The target is a helix-turn-helix protein from Bacillota.

Target sequence: MSVDYAAIGQRIKGRRREQKRTQEWLAEQLQVSVGYISQIERGVTKVNLDTLSEIGASLGCDLGELVTGVAASSPLYLDREVAQTLQKMNARQKSMLMEMADLILNY

The binder is an antibody Fv, numbered sequentially along each chain, and it starts as: VH: QVQLVQSGAEVKKPGASVKVSCKASGYDVTYYYLHWVRQAPGQGLEWMGRILFVPDEAKYAPRLQDRVTMTRDTSTSTVYMELSSLRSEDTAVYYCARFSLIDKDSYWGQGTTVTVSS VL: DVVMTQSPLSLPVTLGQPASISCKSSQSLVLVSGNNALHWFQQRPGQSPRRLIYKGSIRDSGVPDRFSGSGSGTDFTLKISRVEAEDVGVYYCMQLFQRPYTFGQGTRLEIK

The site centers on the target's Gln31–Ser33 loop and the helices around it, which carry the acidic Glu24, Glu28 and Glu54. The heavy chain covers the loop, both chains reach Glu28 and Gln31, and the light chain pairs with Glu54. All structures and effects on binding here are a model's plausible guesses, not measurements. Each variant is built on the best design so far, called the reference, and compared with it.

Would you expect heavy-chain Ile102→Asp/light-chain Leu31→Val to improve, impair or maintain binding? It is predicted to impair binding severely. Heavy-chain Ile102 rests against target Leu30 and Val32, while light-chain Leu31 only grazes target Gln29. The variant cannot be placed reliably on the target. Putting a charge against a hydrophobic patch is a plausible cause, though the two mutations are not tested separately.

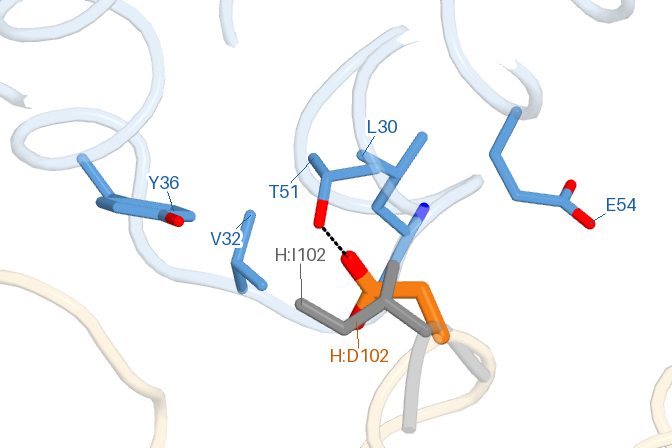
Heavy-chain Ile102→Asp is shown near target Leu30 and Val32, with the old side chain gray, the new one orange and target residues blue. Throughout, dashed lines are the polar contacts of just the one model drawn; the text counts only contacts that most of the models share.

Does heavy-chain Tyr31→Arg affect binding? It seems to: predicted binding improves, and this variant becomes the reference. Like tyrosine, arginine forms a backbone hydrogen bond with target Ser33, lies against Tyr36 and hydrogen-bonds to Thr45. These unchanged contacts do not explain the gain, but a new salt bridge between heavy-chain Lys59 and target Glu24 may contribute.

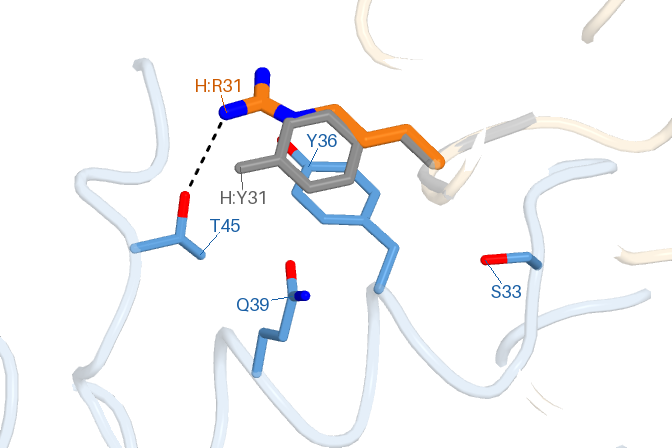
Heavy-chain Tyr31→Arg is shown with target Ser33, Tyr36, Gln39 and Thr45.

Does the heavy-chain Ser100→Ile variant bind more tightly than the reference? No, it is modelled to bind far less tightly. The small serine fits against target Gln31, and with isoleucine no convincing bound arrangement emerges. There may be too little room here for a branched side chain.

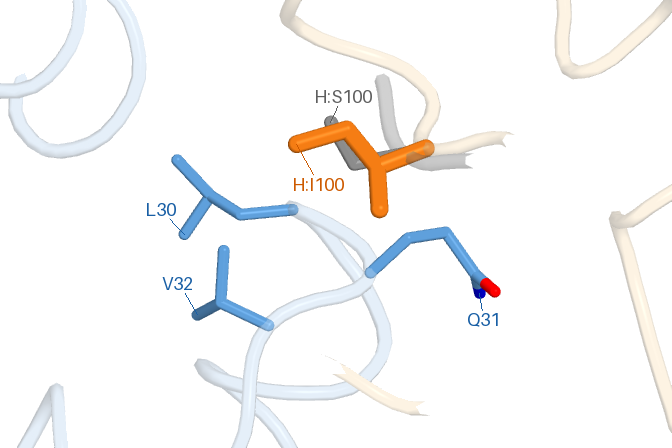
Heavy-chain Ser100→Ile is shown with target Leu30, Gln31 and Val32.

Does heavy-chain Glu57→Tyr enhance affinity? No, predicted affinity is greatly diminished. Heavy-chain Glu57 sits near target Glu24, so removing its charge might be expected to relieve repulsion. Yet the variant has no dependable position on the target, and the contacts do not say why.

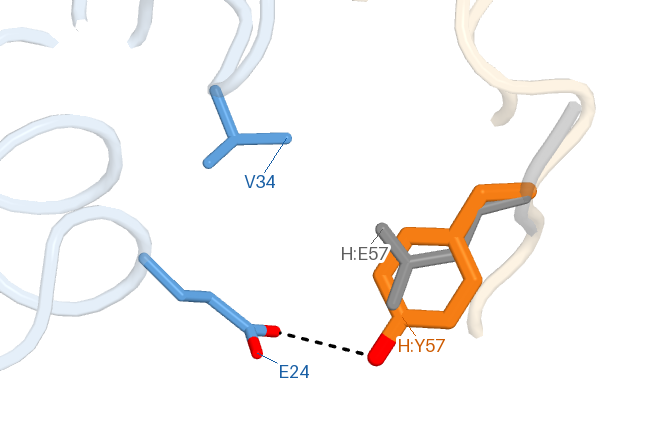
Heavy-chain Glu57→Tyr is shown with target Glu24 and Val34.

Does heavy-chain Phe99→Leu/light-chain Ser33→Asn hurt or help? It hurts predicted binding. Heavy-chain position 99 only brushes target Gln31 with either side chain. The light-chain asparagine keeps serine's contact with target Ala57, adds a hydrogen bond to its backbone and reaches Ser58. Other contacts form too, but heavy-chain Lys59 loses its salt bridge, and heavy-chain Tyr33 and Pro55 leave target Ser33 and Val34, respectively. Those losses may outweigh the gains.

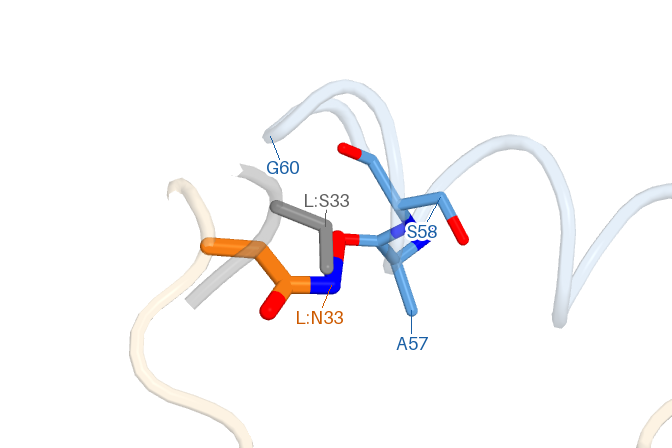
Light-chain Ser33→Asn is shown near target Ala57 and Ser58, with the old binder laid onto the new pose.

Is heavy-chain Leu52→Glu/Phe99→Leu likely to improve, impair or maintain binding? It is predicted to improve binding greatly, and both mutations join the reference. Glutamate keeps leucine's contact with target Ser33 and adds a hydrogen bond to the Val34 backbone, while heavy-chain position 99 remains marginal. Heavy-chain His35 gains a hydrogen bond to target Gln31, the heavy-chain Arg31 backbone gains one to target Ser33, and heavy-chain Val54 settles against target Gly35. A carboxylate suits the exposed backbone NH groups at the start of a helix, where target Val34 lies. That may explain the gain, although no variant isolates either mutation.

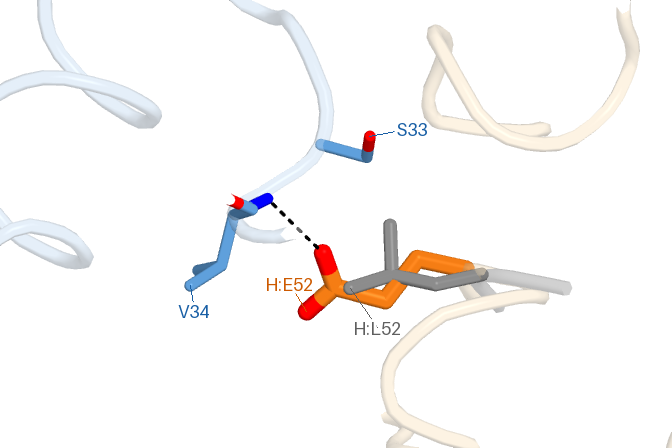
Heavy-chain Leu52→Glu is shown with target Ser33 and Val34.

Does heavy-chain Tyr33→Phe make a difference to binding? In the prediction, it doesn't appear to, so tyrosine stays. Phenylalanine loses the hydrogen bond to the target's Val32 backbone, but still covers Gln31, Val32 and Ser33 and also touches Glu28. The hydroxyl seems dispensable when the packing survives.

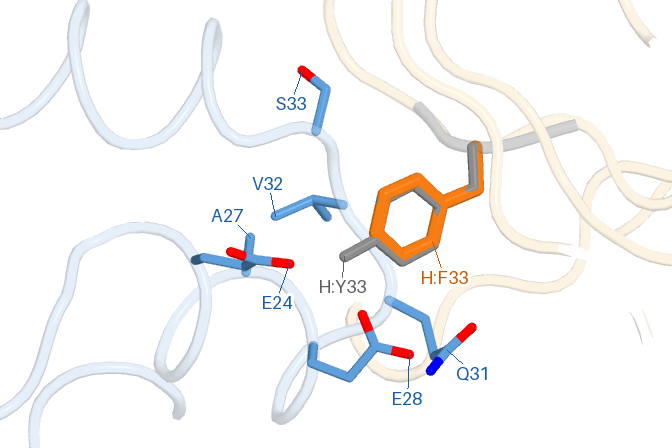
Heavy-chain Tyr33→Phe is shown with target Glu28, Gln31, Val32 and Ser33.

Does the heavy-chain Lys59→His/Ser100→Tyr variant hold the target more tightly? No, its computed hold is much weaker. Histidine loses lysine's salt bridge to target Glu24. Tyrosine trades serine's contact with target Gln31 for packing against Val32 and a hydrogen bond to Thr51, while neighboring heavy-chain Leu101 loses its packing and backbone hydrogen bond with target Leu30. Either mutation could be responsible, but the disruption fits the idea that heavy-chain position 100 has little room.

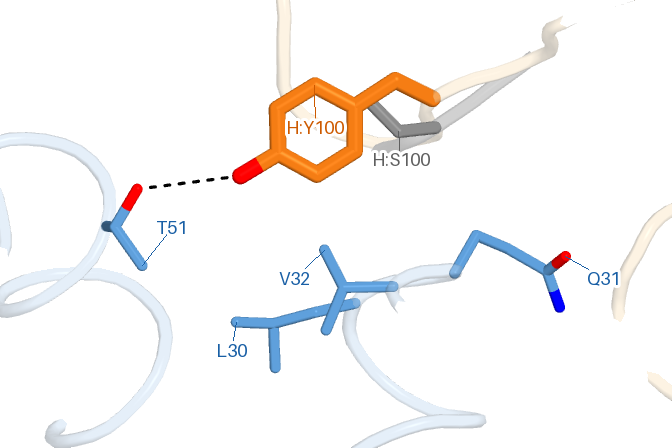
Heavy-chain Ser100→Tyr is shown with target Leu30, Gln31, Val32 and Thr51.

Does the heavy-chain His35→Tyr variant show enhanced affinity? No, expected affinity is comparable, and histidine stays. Both side chains hydrogen-bond to target Gln31, so tyrosine seems to do the same job.

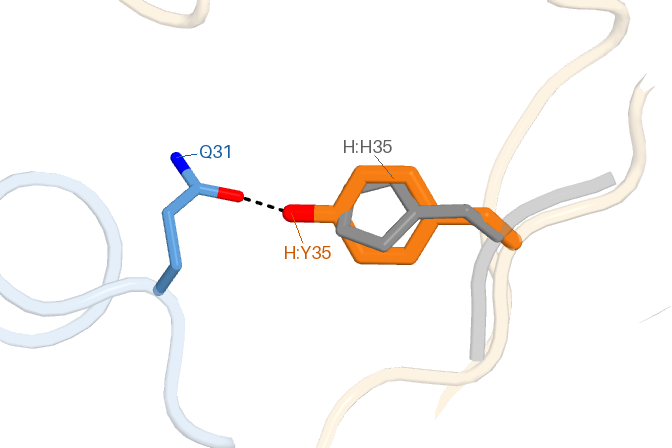
Heavy-chain His35→Tyr is shown with target Gln31.

Would you say heavy-chain Tyr33→His hurts or helps? It is predicted to hurt binding. Histidine keeps the contacts with target Gln31 and Val32, including the hydrogen bond to the Val32 backbone, but no longer touches Ser33. Since phenylalanine manages without that bond, hydrophobic packing probably matters more here, and the smaller, more polar ring may supply less of it.

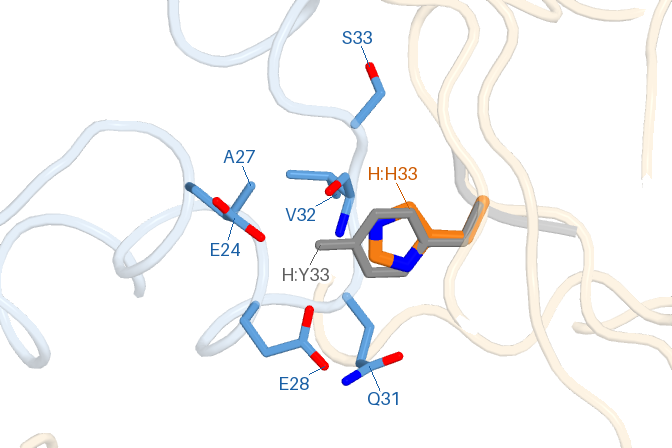
Heavy-chain Tyr33→His is shown with target Glu28, Gln31, Val32 and Ser33.

Will heavy-chain Leu101→Asn improve, impair or maintain binding? It is predicted to maintain binding, and leucine stays. Asparagine preserves the backbone hydrogen bond with target Leu30 and the packing against Leu30 and Gln31. It adds a hydrogen bond to the target's Gln29 backbone, while some packing elsewhere is lost. This position may work largely through its backbone.

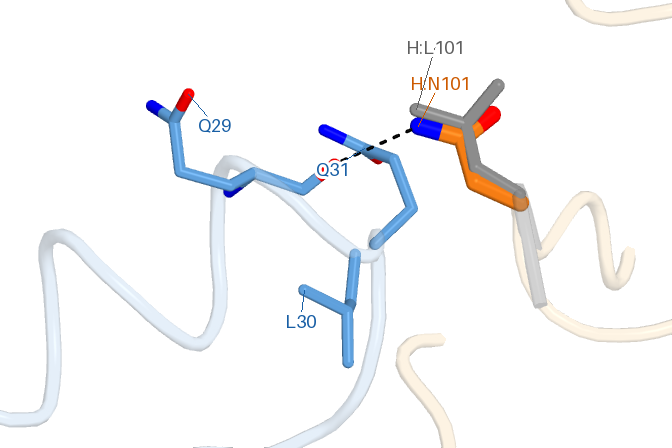
Heavy-chain Leu101→Asn is shown with target Gln29, Leu30 and Gln31.

Does heavy-chain Ile102→Arg affect binding? It seems to: modelled binding weakens sharply. Arginine gives up isoleucine's contacts with target Leu30, Val32 and Glu54, and instead touches and hydrogen-bonds to Thr51. New salt bridges from heavy-chain Arg50 and light-chain Arg99 to target Glu24 do not compensate. Together with the aspartate variant, this suggests that the patch favors a hydrophobic partner over either charge.

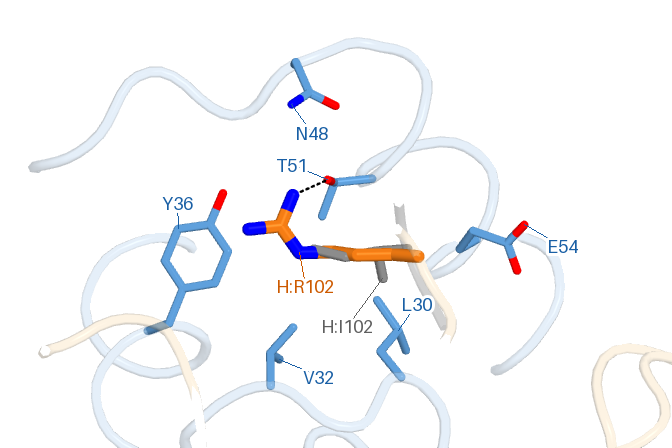
Heavy-chain Ile102→Arg is shown with target Leu30, Val32, Thr51 and Glu54.

Does the heavy-chain Tyr33→Leu variant bind more tightly than the reference? No, it is predicted to bind about as tightly, and is not kept. Leucine still lies against target Gln31 and Val32, though it loses the Ser33 contact and the hydrogen bond to Val32. The salt bridge from heavy-chain Arg50 to target Glu28 also disappears. A hydrophobic side chain apparently suffices here, even without an aromatic ring.

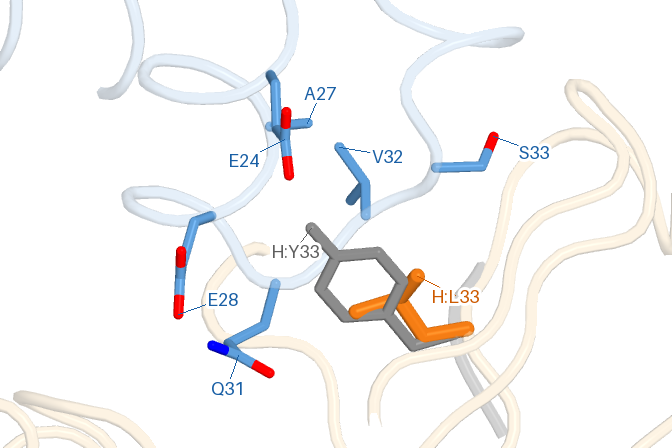
Heavy-chain Tyr33→Leu is shown with target Glu28, Gln31, Val32 and Ser33.

Is affinity enhanced by light-chain Asn35→Ser? No, computed affinity is comparable, and asparagine stays. Its hydrogen bond to target Glu54 is lost, and the shorter serine finds no lasting contact. That bond seems to add little, perhaps because light-chain Lys55 already pairs with the same glutamate.

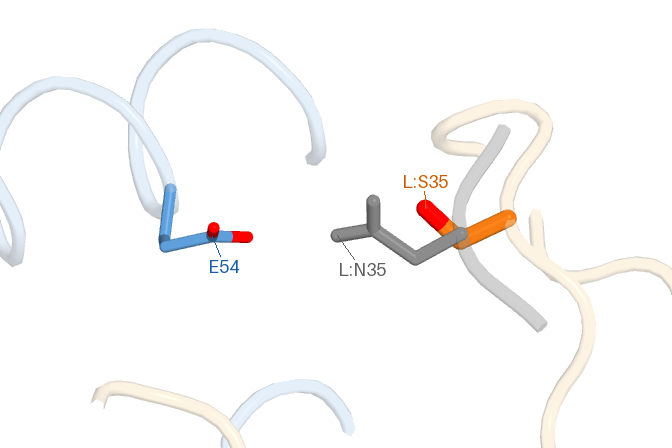
Light-chain Asn35→Ser is shown with target Glu54.

Does heavy-chain Arg50→Gly help or hurt? It hurts modelled binding. Glycine cannot replace the salt bridge to target Glu28, and heavy-chain Tyr33 also loses its hold on target Gln31 and Val32. Because the heavy-chain Tyr33→Leu variant loses the same bridge without a clear penalty, arginine may matter partly by supporting the packing next to it.

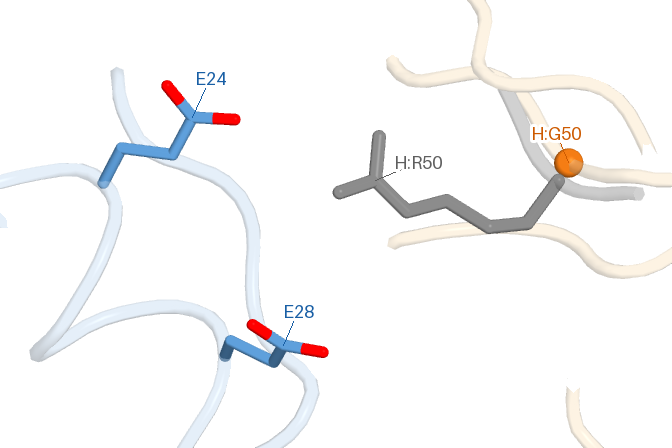
Heavy-chain Arg50→Gly is shown with target Glu24 and Glu28.

Would you estimate that light-chain Arg99→Tyr/Tyr101→Leu improves, impairs or maintains binding? It is expected to impair binding. The new tyrosine touches and hydrogen-bonds to target Glu28, but lacks arginine's complementary charge. Leucine loses the old tyrosine's hydrogen bonds to target Glu28 and Gln31, and heavy-chain packing against target Val34 and Gly35 also slips. The weakened polar network is a likely cause, though neither mutation can be singled out.

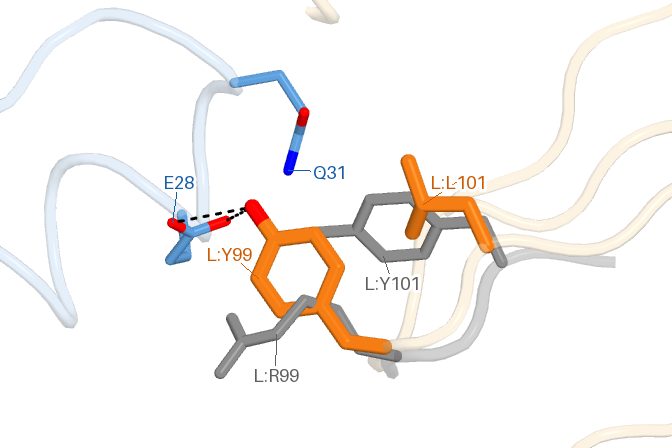
Light-chain Arg99→Tyr/Tyr101→Leu is shown with target Glu28 and Gln31.

Does light-chain Ser33→Ile change how well the antibody binds? By prediction, it doesn't appear to, and serine stays. Serine touches target Ala57 and Ser58, whereas isoleucine makes no consistent contact, and some heavy-chain contacts also drop away. This edge of the interface probably contributes little.

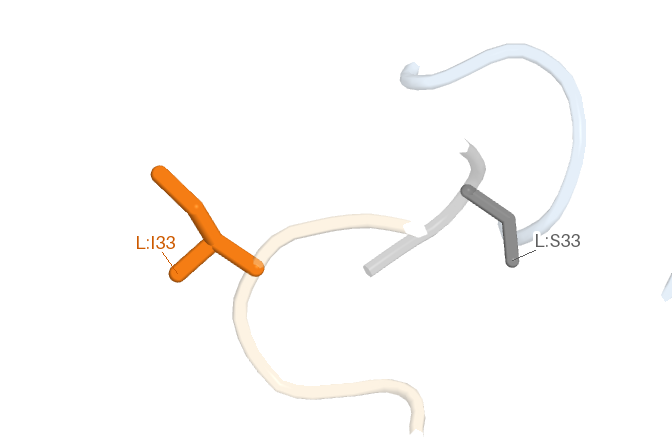
Light-chain Ser33→Ile is shown with the old binder laid onto the new pose and no target residue near enough to draw.

The best design overall carries heavy-chain Tyr31→Arg/Leu52→Glu/Phe99→Leu, with the light chain unchanged. It is predicted to bind far better than the starting design, and its interface is modelled with moderate confidence.

Final sequence: VH: QVQLVQSGAEVKKPGASVKVSCKASGYDVTRYYLHWVRQAPGQGLEWMGRIEFVPDEAKYAPRLQDRVTMTRDTSTSTVYMELSSLRSEDTAVYYCARLSLIDKDSYWGQGTTVTVSS VL: DVVMTQSPLSLPVTLGQPASISCKSSQSLVLVSGNNALHWFQQRPGQSPRRLIYKGSIRDSGVPDRFSGSGSGTDFTLKISRVEAEDVGVYYCMQLFQRPYTFGQGTRLEIK

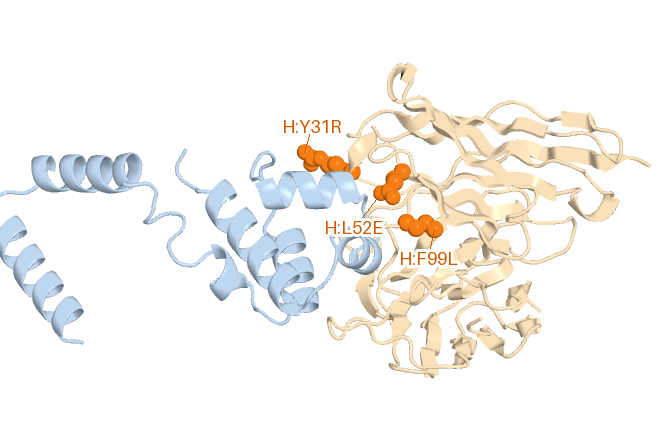
The whole final complex is shown with the target pale blue, the binder pale orange and the side chains that differ from the start as orange spheres.

The predictions favor a binder that grips the target's backbone from Leu30 to Gly35. Heavy-chain Arg31, Val54 and Leu101 do this through their own backbones, and heavy-chain Glu52, introduced together with Leu99, adds a side-chain hydrogen bond. In the heavy chain, the predictions also favor arginine over tyrosine at position 31, tyrosine, phenylalanine or leucine at 33, a small residue at 100, and a hydrophobic one at 102 facing target Leu30 and Val32.

Around that core, they favor positive partners for the target's acids: heavy-chain Lys59 for Glu24, and heavy-chain Arg50 and light-chain Arg99 for Glu28. Target Gln31 takes hydrogen bonds from light-chain Tyr101 and from histidine or tyrosine at heavy-chain position 35. Light-chain positions 33 and 35 appear more forgiving. The predictions argue against replacing light-chain Arg99 and Tyr101 together and, in the heavy chain, against bulk at 100, charge at 102, histidine at 33, glycine at 50 and tyrosine at 57.